# Designing a nanobody against a PemK-like, MazF-like toxin

A loop lysine, its long side chain tipped with positive charge, marks this site on a PemK-like, MazF-like toxin from a Lachnospiraceae type II toxin-antitoxin system. Every structure here is predicted, and every outcome is computed from those structures rather than measured.

Target, possibly one domain of the protein: MVSQGEIIKVEGIKNHLLVVSRDIINENEVCIVIPLSNNFSESVTHIKNSFSKDLLITEQLRYIDLNTRFYKKLGTLPLNEMQNIIDVIQGLFDIL

Starting nanobody: EVQLVESGGGLVQPGGSLRLSCAASDYTGNIDMMGWYRQAPGKGREFVAAIDDDGDTLYADSVKGRFTISRDNSKNTVYLQMNSLRAEDTAVYYCAAWDPGNWTPSYWGQGTQVTVSS

Predicted complex (target, then binder):
């Protein structure tokens, strides 16, 4: 089972992925992730992290079913980073 | 259009070794990942190993410690060194390659038979 804040490597996906969904969702091995990527410049939604030099691309939220894919866990981000990341993601959906 | 050509399959005794190769041809860009799947008689196709263009690897638990995947980016060729082979490793082994950004294989080889038998 994956947890919120874990970074994973998944069969068939080059980018390392950060699990952003809550653990009540993740218990079914279905989760929402964002990629770590070196293809983008730093911005309000492309943010740094303590795991790697790649940026978190917060707008590239994707559903993934881990029941159908092999994966391994690579690490976990600190809670303070996760809070900032979630705040950025929540901001994507603000109504002005 | 990318074409994948596998080689190195064959018949081997338990405990033996084989080295599979897969070369990508007719190729104009960069291939993000290359890897191997296998399909035993009466079973579904299962993941074996993959390696990306940065050398990051992933192995199925059933082969970890026995199989080693490697890649020569200058030749767009992937290799699977299979050691300590067992009867349950008997399968058709398929090479796979991924275009950038794809989560499922973009290209498949024709397969090469590996048979582990006394």
């Amino acid at each position: 089972m994956v947890s919120q804040g874990e970074i994973i490597k998944v069969e068939g996906i080059k980018n390392h992925l950060l699990v952003v969904s809550r653990d009540i969702i993740n218990e079914n091995e279905v989760c929402i992730v964002i990629p770590l990527s070196n293809n983008f410049s730093e911005s309000v939604t492309h943010i740094k992290n303590s795991f790697s030099k790649d940026l978190l691309i917060t707008e590239q939220l994707r559903y993934i079913d881990l029941n159908t894919r092999f994966y391994k866990k690579l690490g976990t981000l600190p809670l303070n980073e996760m809070q900032n990341i979630i705040d950025v993601i929540q901001g994507l959906f603000d109504i002005l | 259009e990318v074409q994948l050509v596998e080689s190195g399959g064959g018949l081997v005794q338990p405990g033996g070794s084989l080295r599979l190769s897969c070369a990508a041809s007719d190729y104009t860009g960069n291939i993000d990942m290359m890897g191997w799947y296998r399909q035993a008689p009466g079973k579904g196709r299962e993941f074996v190993a993959a390696i990306d263009d940065d050398g990051d690897t992933l192995y199925a638990d059933s082969v970890k410690g026995r199989f080693t995947i490697s890649r020569d980016n200058s030749k767009n060729t992937v290799y699977l060194q299979m050691n300590s082979l067992r009867a349950e490793d008997t399968a058709v082994y398929y090479c796979a390659a991924w275009d950038p950004g794809n989560w499922t294989p973009s290209y498949w080889g024709q397969g090469t038979q590996v048979t582990v038998s006394s």

Numbering runs sequentially along each chain, not by an antibody scheme. Each round mutates the parent, the best nanobody so far.

## Round 1: Asp54→Ser, Asp56→Lys

What follows from making CDR2 less acidic?

Result: Computed binding goes down sharply, and no reliable pose emerges. In the parent, Asp56 hydrogen-bonds to target His16 and Asp54 grazes target Lys14. Adding positive charge beside this lysine-rich surface plausibly causes repulsion.

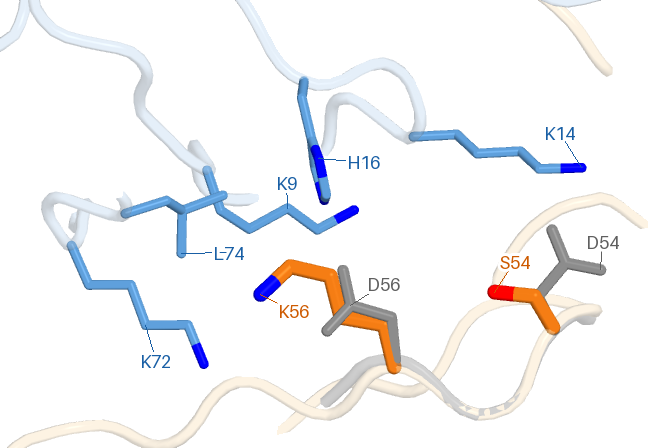
Asp56→Lys and Asp54→Ser overlaid on the parent's pose near target Lys9, Lys14 and His16, with old side chains gray, new ones orange and target residues blue. The close-ups each come from a single predicted structure, whose polar contacts are dashed; the text follows the consensus of the predictions, so the two can differ.

## Round 2: Asp53→Asn, Leu58→Ala

How do a neutral amide and a shorter side chain fare in CDR2?

Result: The pair is strongly disfavored by the calculation, and its placement is uncertain. Asp53 forms a salt bridge with target Lys14, while Leu58 rests against target Glu11, Phe70 and Lys72. Losing either the charge or the packing could be responsible.

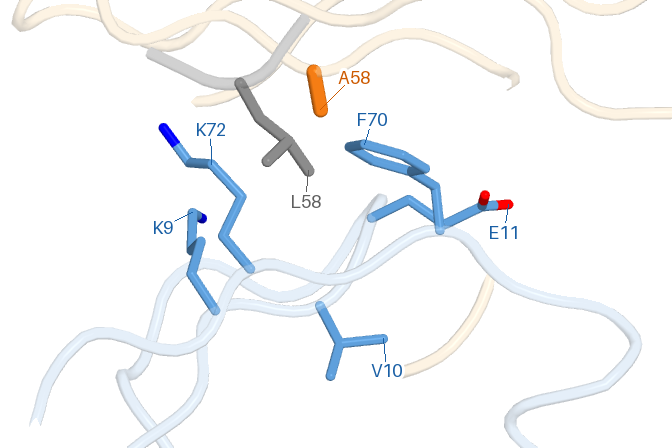
Leu58→Ala near target Glu11, Phe70 and Lys72.

## Round 3: Asp52→Pro, Leu58→Trp, Asn102→Asp, Thr104→Val

What happens when CDR2 and CDR3 change together?

Result: The variant greatly underperforms in silico, with no dependable pose. Proline cannot keep Asp52's salt bridge to target Lys9, and tryptophan may crowd Leu58's spot. The parent's Asn102 and Thr104 only brush the target.

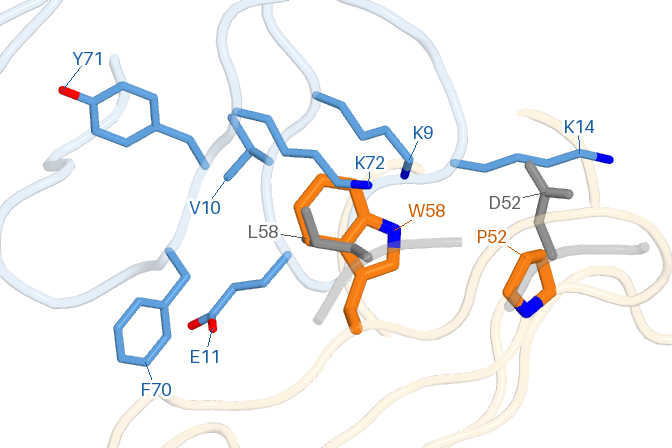
Leu58→Trp and Asp52→Pro near target Lys9, Lys14 and Phe70.

## Round 4: Asp52→Thr, Tyr59→Phe, Trp98→Thr, Trp103→Met

What is the effect of a set that replaces two CDR3 tryptophans?

Result: The modelled interaction gets much stronger, making this the parent. Thr98 keeps tryptophan's packing on target Gly12 and adds a hydrogen bond to its backbone, which glycine's lack of a side chain leaves accessible. Met103 preserves the packing on target Ile13, Arg62 and Ile64 and the backbone bond to Arg69.

Nearby, binder Gly101 gains a backbone hydrogen bond to target Arg62, and binder Pro105 settles against Gly12. Thr52 still touches target Lys14 but gives up the Lys9 salt bridge, Phe59 stays peripheral, and binder Lys64 nears the like-charged target Lys72. A closer CDR3 fit may outweigh these costs, though no single mutation can be credited.

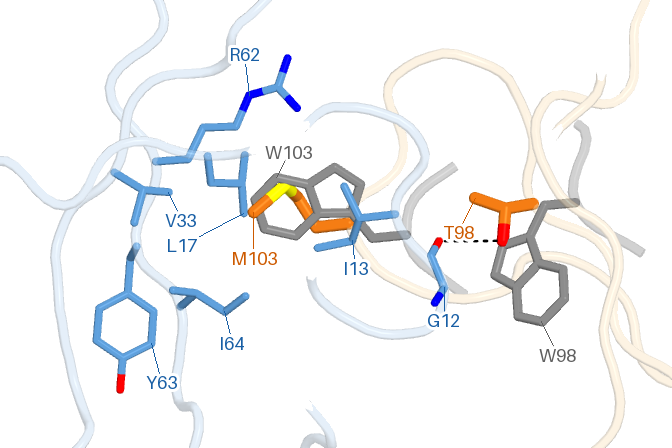
Trp103→Met and Trp98→Thr near target Gly12, Ile13, Arg62 and Ile64.

## Round 5: Asp56→Trp, Thr57→Ser, Leu58→Arg, Gly101→Ile

How does the site respond to these mostly larger residues?

Result: They are predicted to be highly deleterious, leaving the pose unresolved. The parent's Asp56 now pairs with target Lys9 as well as His16, a charge match that tryptophan cannot make. Arg58 would also bring positive charge toward target Lys9 and Lys72.

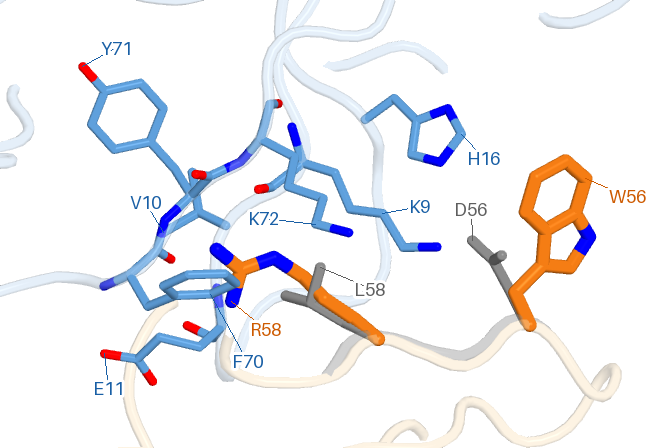
Leu58→Arg and Asp56→Trp overlaid on the parent's pose near target Lys9, His16 and Phe70.

## Round 6: Thr57→Tyr, Thr98→Tyr

What does exchanging two threonines for tyrosines do?

Result: Computed binding goes down steeply. Tyr98 packs on target Gly12 without threonine's hydrogen bond, and binder Pro105 loses its contact there. Position 57's backbone bond shifts from target Lys9 to Lys72. Met103 gains packing on target Arg69 and binder Lys64 leaves Lys72, but a poorer fit around Gly12 may matter more.

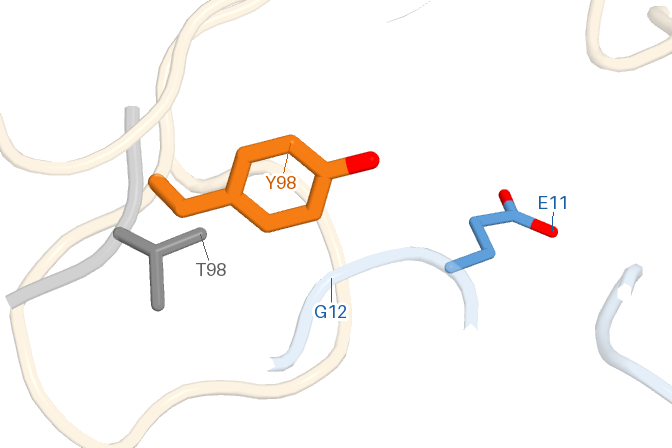
Thr98→Tyr beside target Glu11 and Gly12.

## Round 7: Asp53→Glu, Leu58→Phe, Phe59→Trp, Pro105→Ile

How do broadly similar but bigger side chains perform?

Result: The calculation heavily disfavors them and gives no trustworthy pose. Glu53 keeps the charge that pairs with target Lys14 but changes its reach. Phe58 may fit poorly where leucine nestles among target Lys9, Glu11, Phe70 and Lys72.

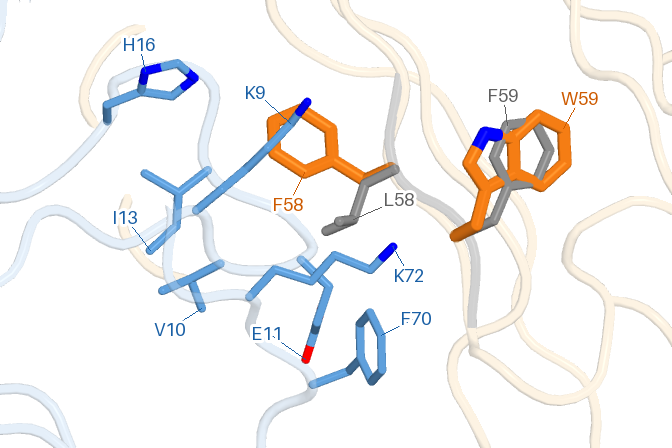
Leu58→Phe and Phe59→Trp overlaid on the parent's pose near target Glu11, Phe70 and Lys72.

## Round 8: Met33→Ser, Asp99→Leu

What comes of one mutation in CDR1 and another in CDR3?

Result: This variant outperforms the parent in silico and replaces it. Met33 packs on target Gly12 and Ile13, whereas Ser33 only skims Gly12. Neither residue at position 99 makes a lasting target contact. Binder Asp56 gains packing on target Lys9, but the contacts do not clearly explain the gain.

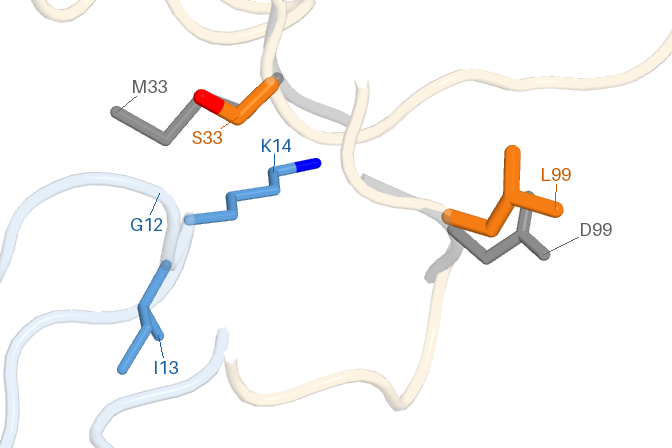
Met33→Ser and Asp99→Leu with target Gly12, Ile13 and Lys14.

## Round 9: Asp32→Asn, Thr57→Asp, Leu58→Ser, Phe59→Leu

What if an acid leaves CDR1 and another appears in a reworked CDR2?

Result: The modelled interaction gets far weaker, without a settled pose. Asn32 removes a charge beside target Lys14, and small, polar serine probably cannot reproduce Leu58's packing against target Phe70. The parent's Thr57 and Phe59 make only glancing contact.

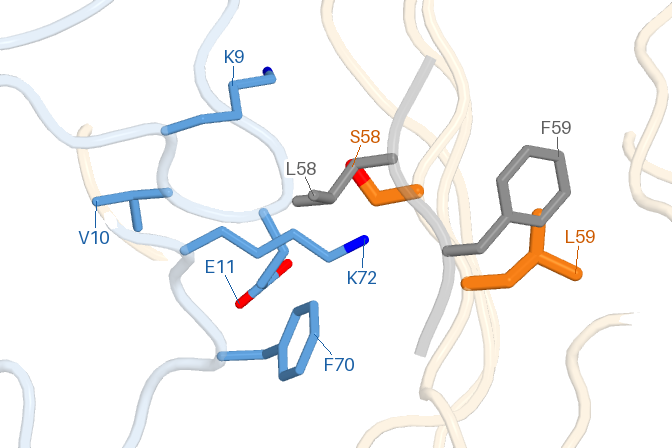
Leu58→Ser and Phe59→Leu near target Glu11, Phe70 and Lys72.

## Round 10: Asp56→Glu, Thr104→Gln

How do a longer acid in CDR2 and a longer polar residue in CDR3 fare?

Result: Computed binding goes up, and the variant becomes the parent. Glu56 keeps the salt bridge and packing with target Lys9 and the hydrogen bond to His16, and now also packs on that histidine. Gln104 lightly touches target Ile13 in addition to Gly12 and Arg69. Glutamate's extra methylene may help, though it is not tested alone.

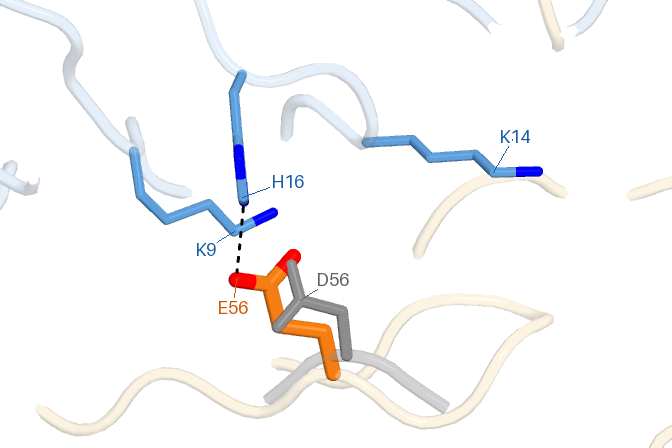
Asp56→Glu near target Lys9, Lys14 and His16.

## Round 11: Leu58→Val, Phe59→Gln, Thr98→Asn, Gly101→Ser

What do these modest shifts in size and polarity bring?

Result: They are predicted to be severely deleterious, and the pose is indeterminate. Valine has less reach than Leu58 toward target Phe70. Asn98 and Ser101 may disturb CDR3's hydrogen bonds to target Gly12 and Arg62.

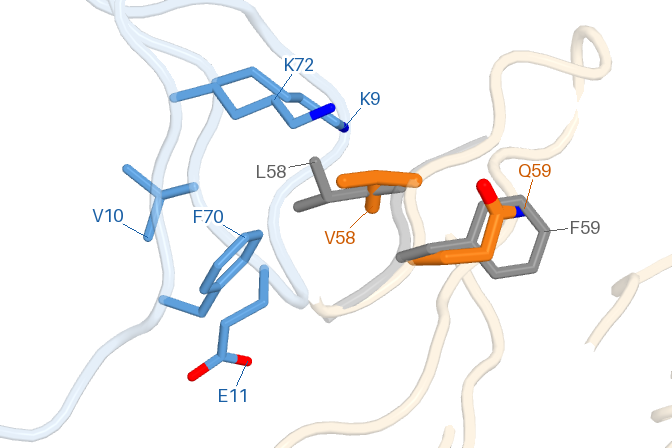
Leu58→Val and Phe59→Gln overlaid on the parent's pose near target Phe70 and Lys72.

## Round 12: Ser33→Leu, Thr52→Phe, Leu58→Glu, Gly101→Arg

What happens with added bulk and new charges across the CDRs?

Result: The variant underperforms by a wide margin in silico and cannot be placed reliably. Phe52 may crowd target Lys14. Glu58 would sit near target lysines but also the like-charged Glu11, while Arg101 would approach target Arg62.

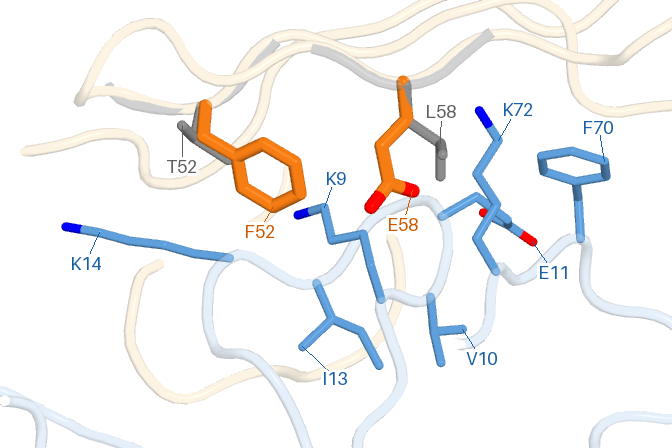
Leu58→Glu and Thr52→Phe overlaid on the parent's pose near target Glu11, Lys14 and Phe70.

## Round 13: Ser33→Lys, Glu56→Thr

How does a more positive CDR1 and CDR2 perform?

Result: Computed binding goes down greatly, with no credible pose. Threonine cannot replace Glu56's salt bridge to target Lys9, and Lys33 puts a long cation where serine just reaches target Gly12. As in round 1, charge is a plausible cause.

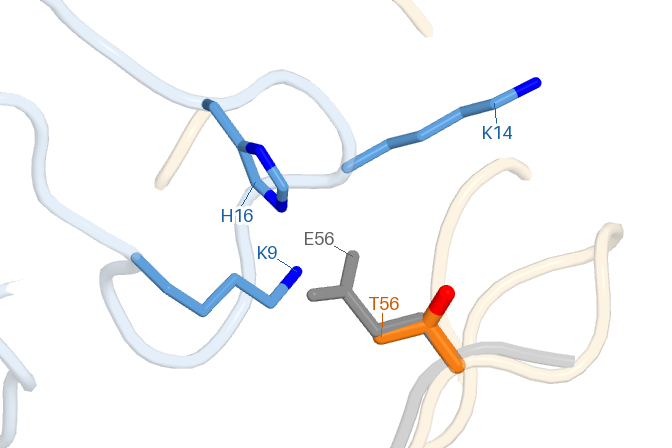
Glu56→Thr overlaid on the parent's pose near target Lys9, Lys14 and His16.

## Round 14: Asp54→Glu, Thr98→Ser, Gly101→Asn, Gln104→Asn

What is the effect of largely conservative polar mutations?

Result: The modelled interaction gets much weaker. Glu54 gains packing and a salt bridge with target Lys14, but positions 98, 101 and 104 all lose steady contact, including the bonds to target Gly12 and Arg62. The new ion pair apparently cannot compensate for those CDR3 losses.

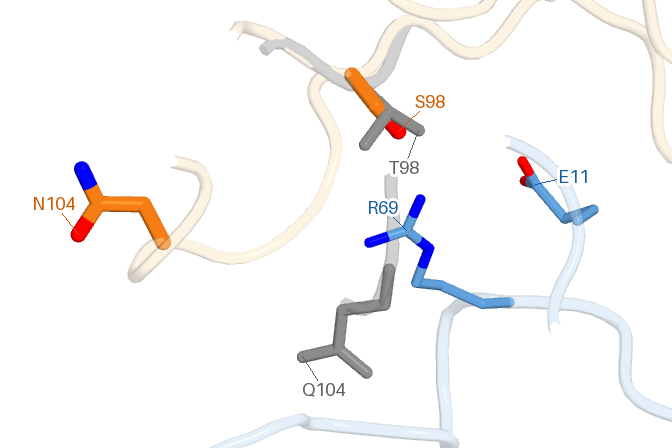
Gln104→Asn and Thr98→Ser near target Glu11 and Arg69, with the parent overlaid on the new pose.

## Round 15: Thr52→Trp, Asp53→Gln, Gln104→Tyr, Pro105→Ser

How do two aromatics and two neutral polar residues fare?

Result: They are strongly disfavored by the calculation, and the pose is unclear. Gln53 cannot form aspartate's salt bridge with target Lys14, and Trp52 adds bulk beside it. Ser105 removes the proline ring that rests on target Gly12.

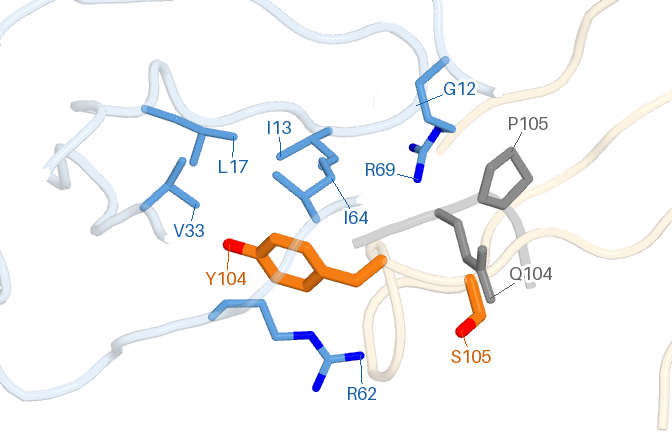
Gln104→Tyr and Pro105→Ser near target Gly12, Ile13 and Arg69.

## Round 16: Asp32→Pro, Phe59→Met, Met103→Arg, Pro105→Leu

What follows from a set that moves a proline and adds an arginine?

Result: The set is predicted to be highly deleterious and yields no firm pose. Met103 lies against target Ile13, Ile64 and Arg62, so arginine would bring charge to a greasy patch beside another cation. The proline exchanges may also reshape both loops.

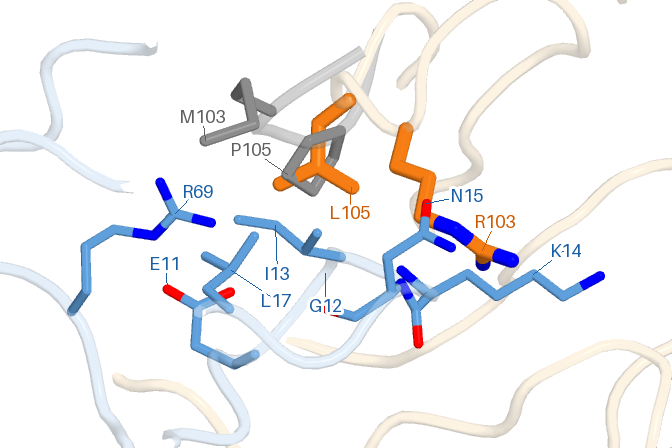
Met103→Arg and Pro105→Leu overlaid on the parent's pose near target Gly12, Ile13 and Arg69.

## Round 17: Asp32→Met, Pro105→Thr

What do a nonpolar residue in CDR1 and a hydroxyl in CDR3 do?

Result: Computed binding goes down markedly, leaving the placement in doubt. Asp32 packs on target Lys14 and Pro105 on target Gly12. Losing either the nearby negative charge or proline's rigidity could explain the drop.

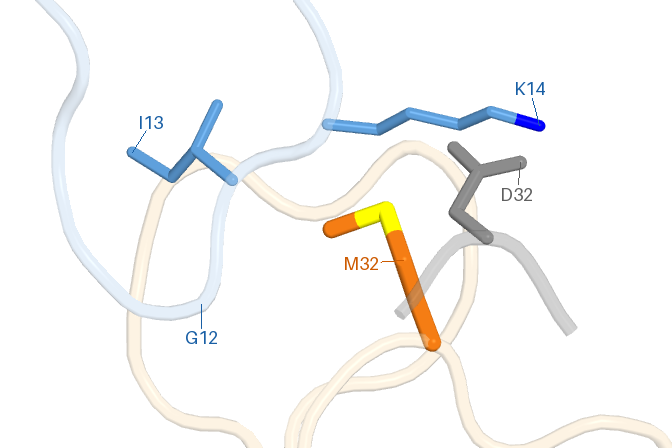
Asp32→Met near target Gly12, Ile13 and Lys14.

## Round 18: Ser33→Asn, Thr52→Val, Leu58→Gly, Gln104→Lys

How does a set that includes a new glycine and lysine perform?

Result: It greatly underperforms in silico, with no convincing pose. Glycine removes the Leu58 side chain that packs on target Phe70 and its neighbors, and Lys104 adds positive charge near target Arg69. The effects of Asn33 and Val52 cannot be separated from these.

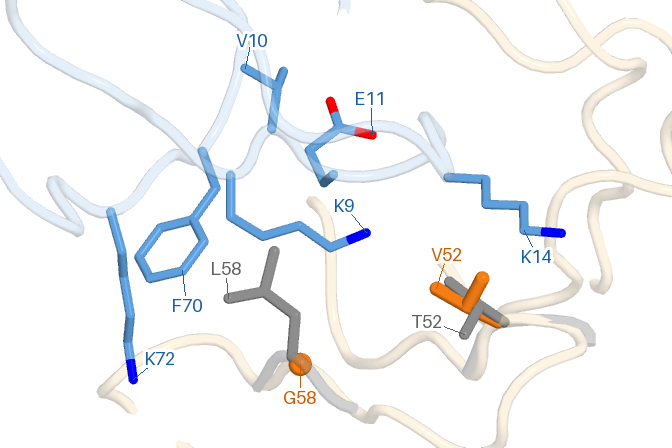
Leu58→Gly and Thr52→Val overlaid on the parent's pose near target Lys14, Phe70 and Lys72.

## What this target wants from a binder

The best design comes from round 10 and carries Met33→Ser, Asp52→Thr, Asp56→Glu, Tyr59→Phe, Trp98→Thr, Asp99→Leu, Trp103→Met and Thr104→Gln. Its interface is confidently modelled, and its computed binding is far stronger than the starting nanobody's.

Final nanobody: EVQLVESGGGLVQPGGSLRLSCAASDYTGNIDSMGWYRQAPGKGREFVAAITDDGETLFADSVKGRFTISRDNSKNTVYLQMNSLRAEDTAVYYCAATLPGNMQPSYWGQGTQVTVSS

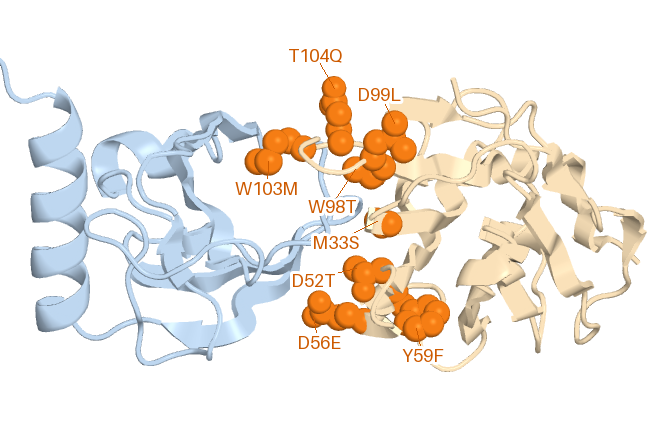
The final complex, with the target pale blue, the binder pale orange and side chains that differ from the start as orange spheres.

The predictions favor acids facing the target's lysines: Asp32 and Asp53 at Lys14, and Glu56 at Lys9 and His16. They favor a medium hydrophobe, Leu58, against target Phe70, with framework Tyr37 and Phe47 supporting the contact at neighboring Glu11. In CDR3, they favor Thr98 bonding to the target's Gly12 backbone, Pro105 packing alongside, Gly101 bonding to Arg62, and flexible, nonpolar Met103 on Ile13 and Ile64.

Because mutations always come in groups, each preference is an inference. The calculations argue against adding positive charge, placing aromatics at 52 or 98, removing the acid at 56, or replacing Leu58, whether with something larger, smaller or charged.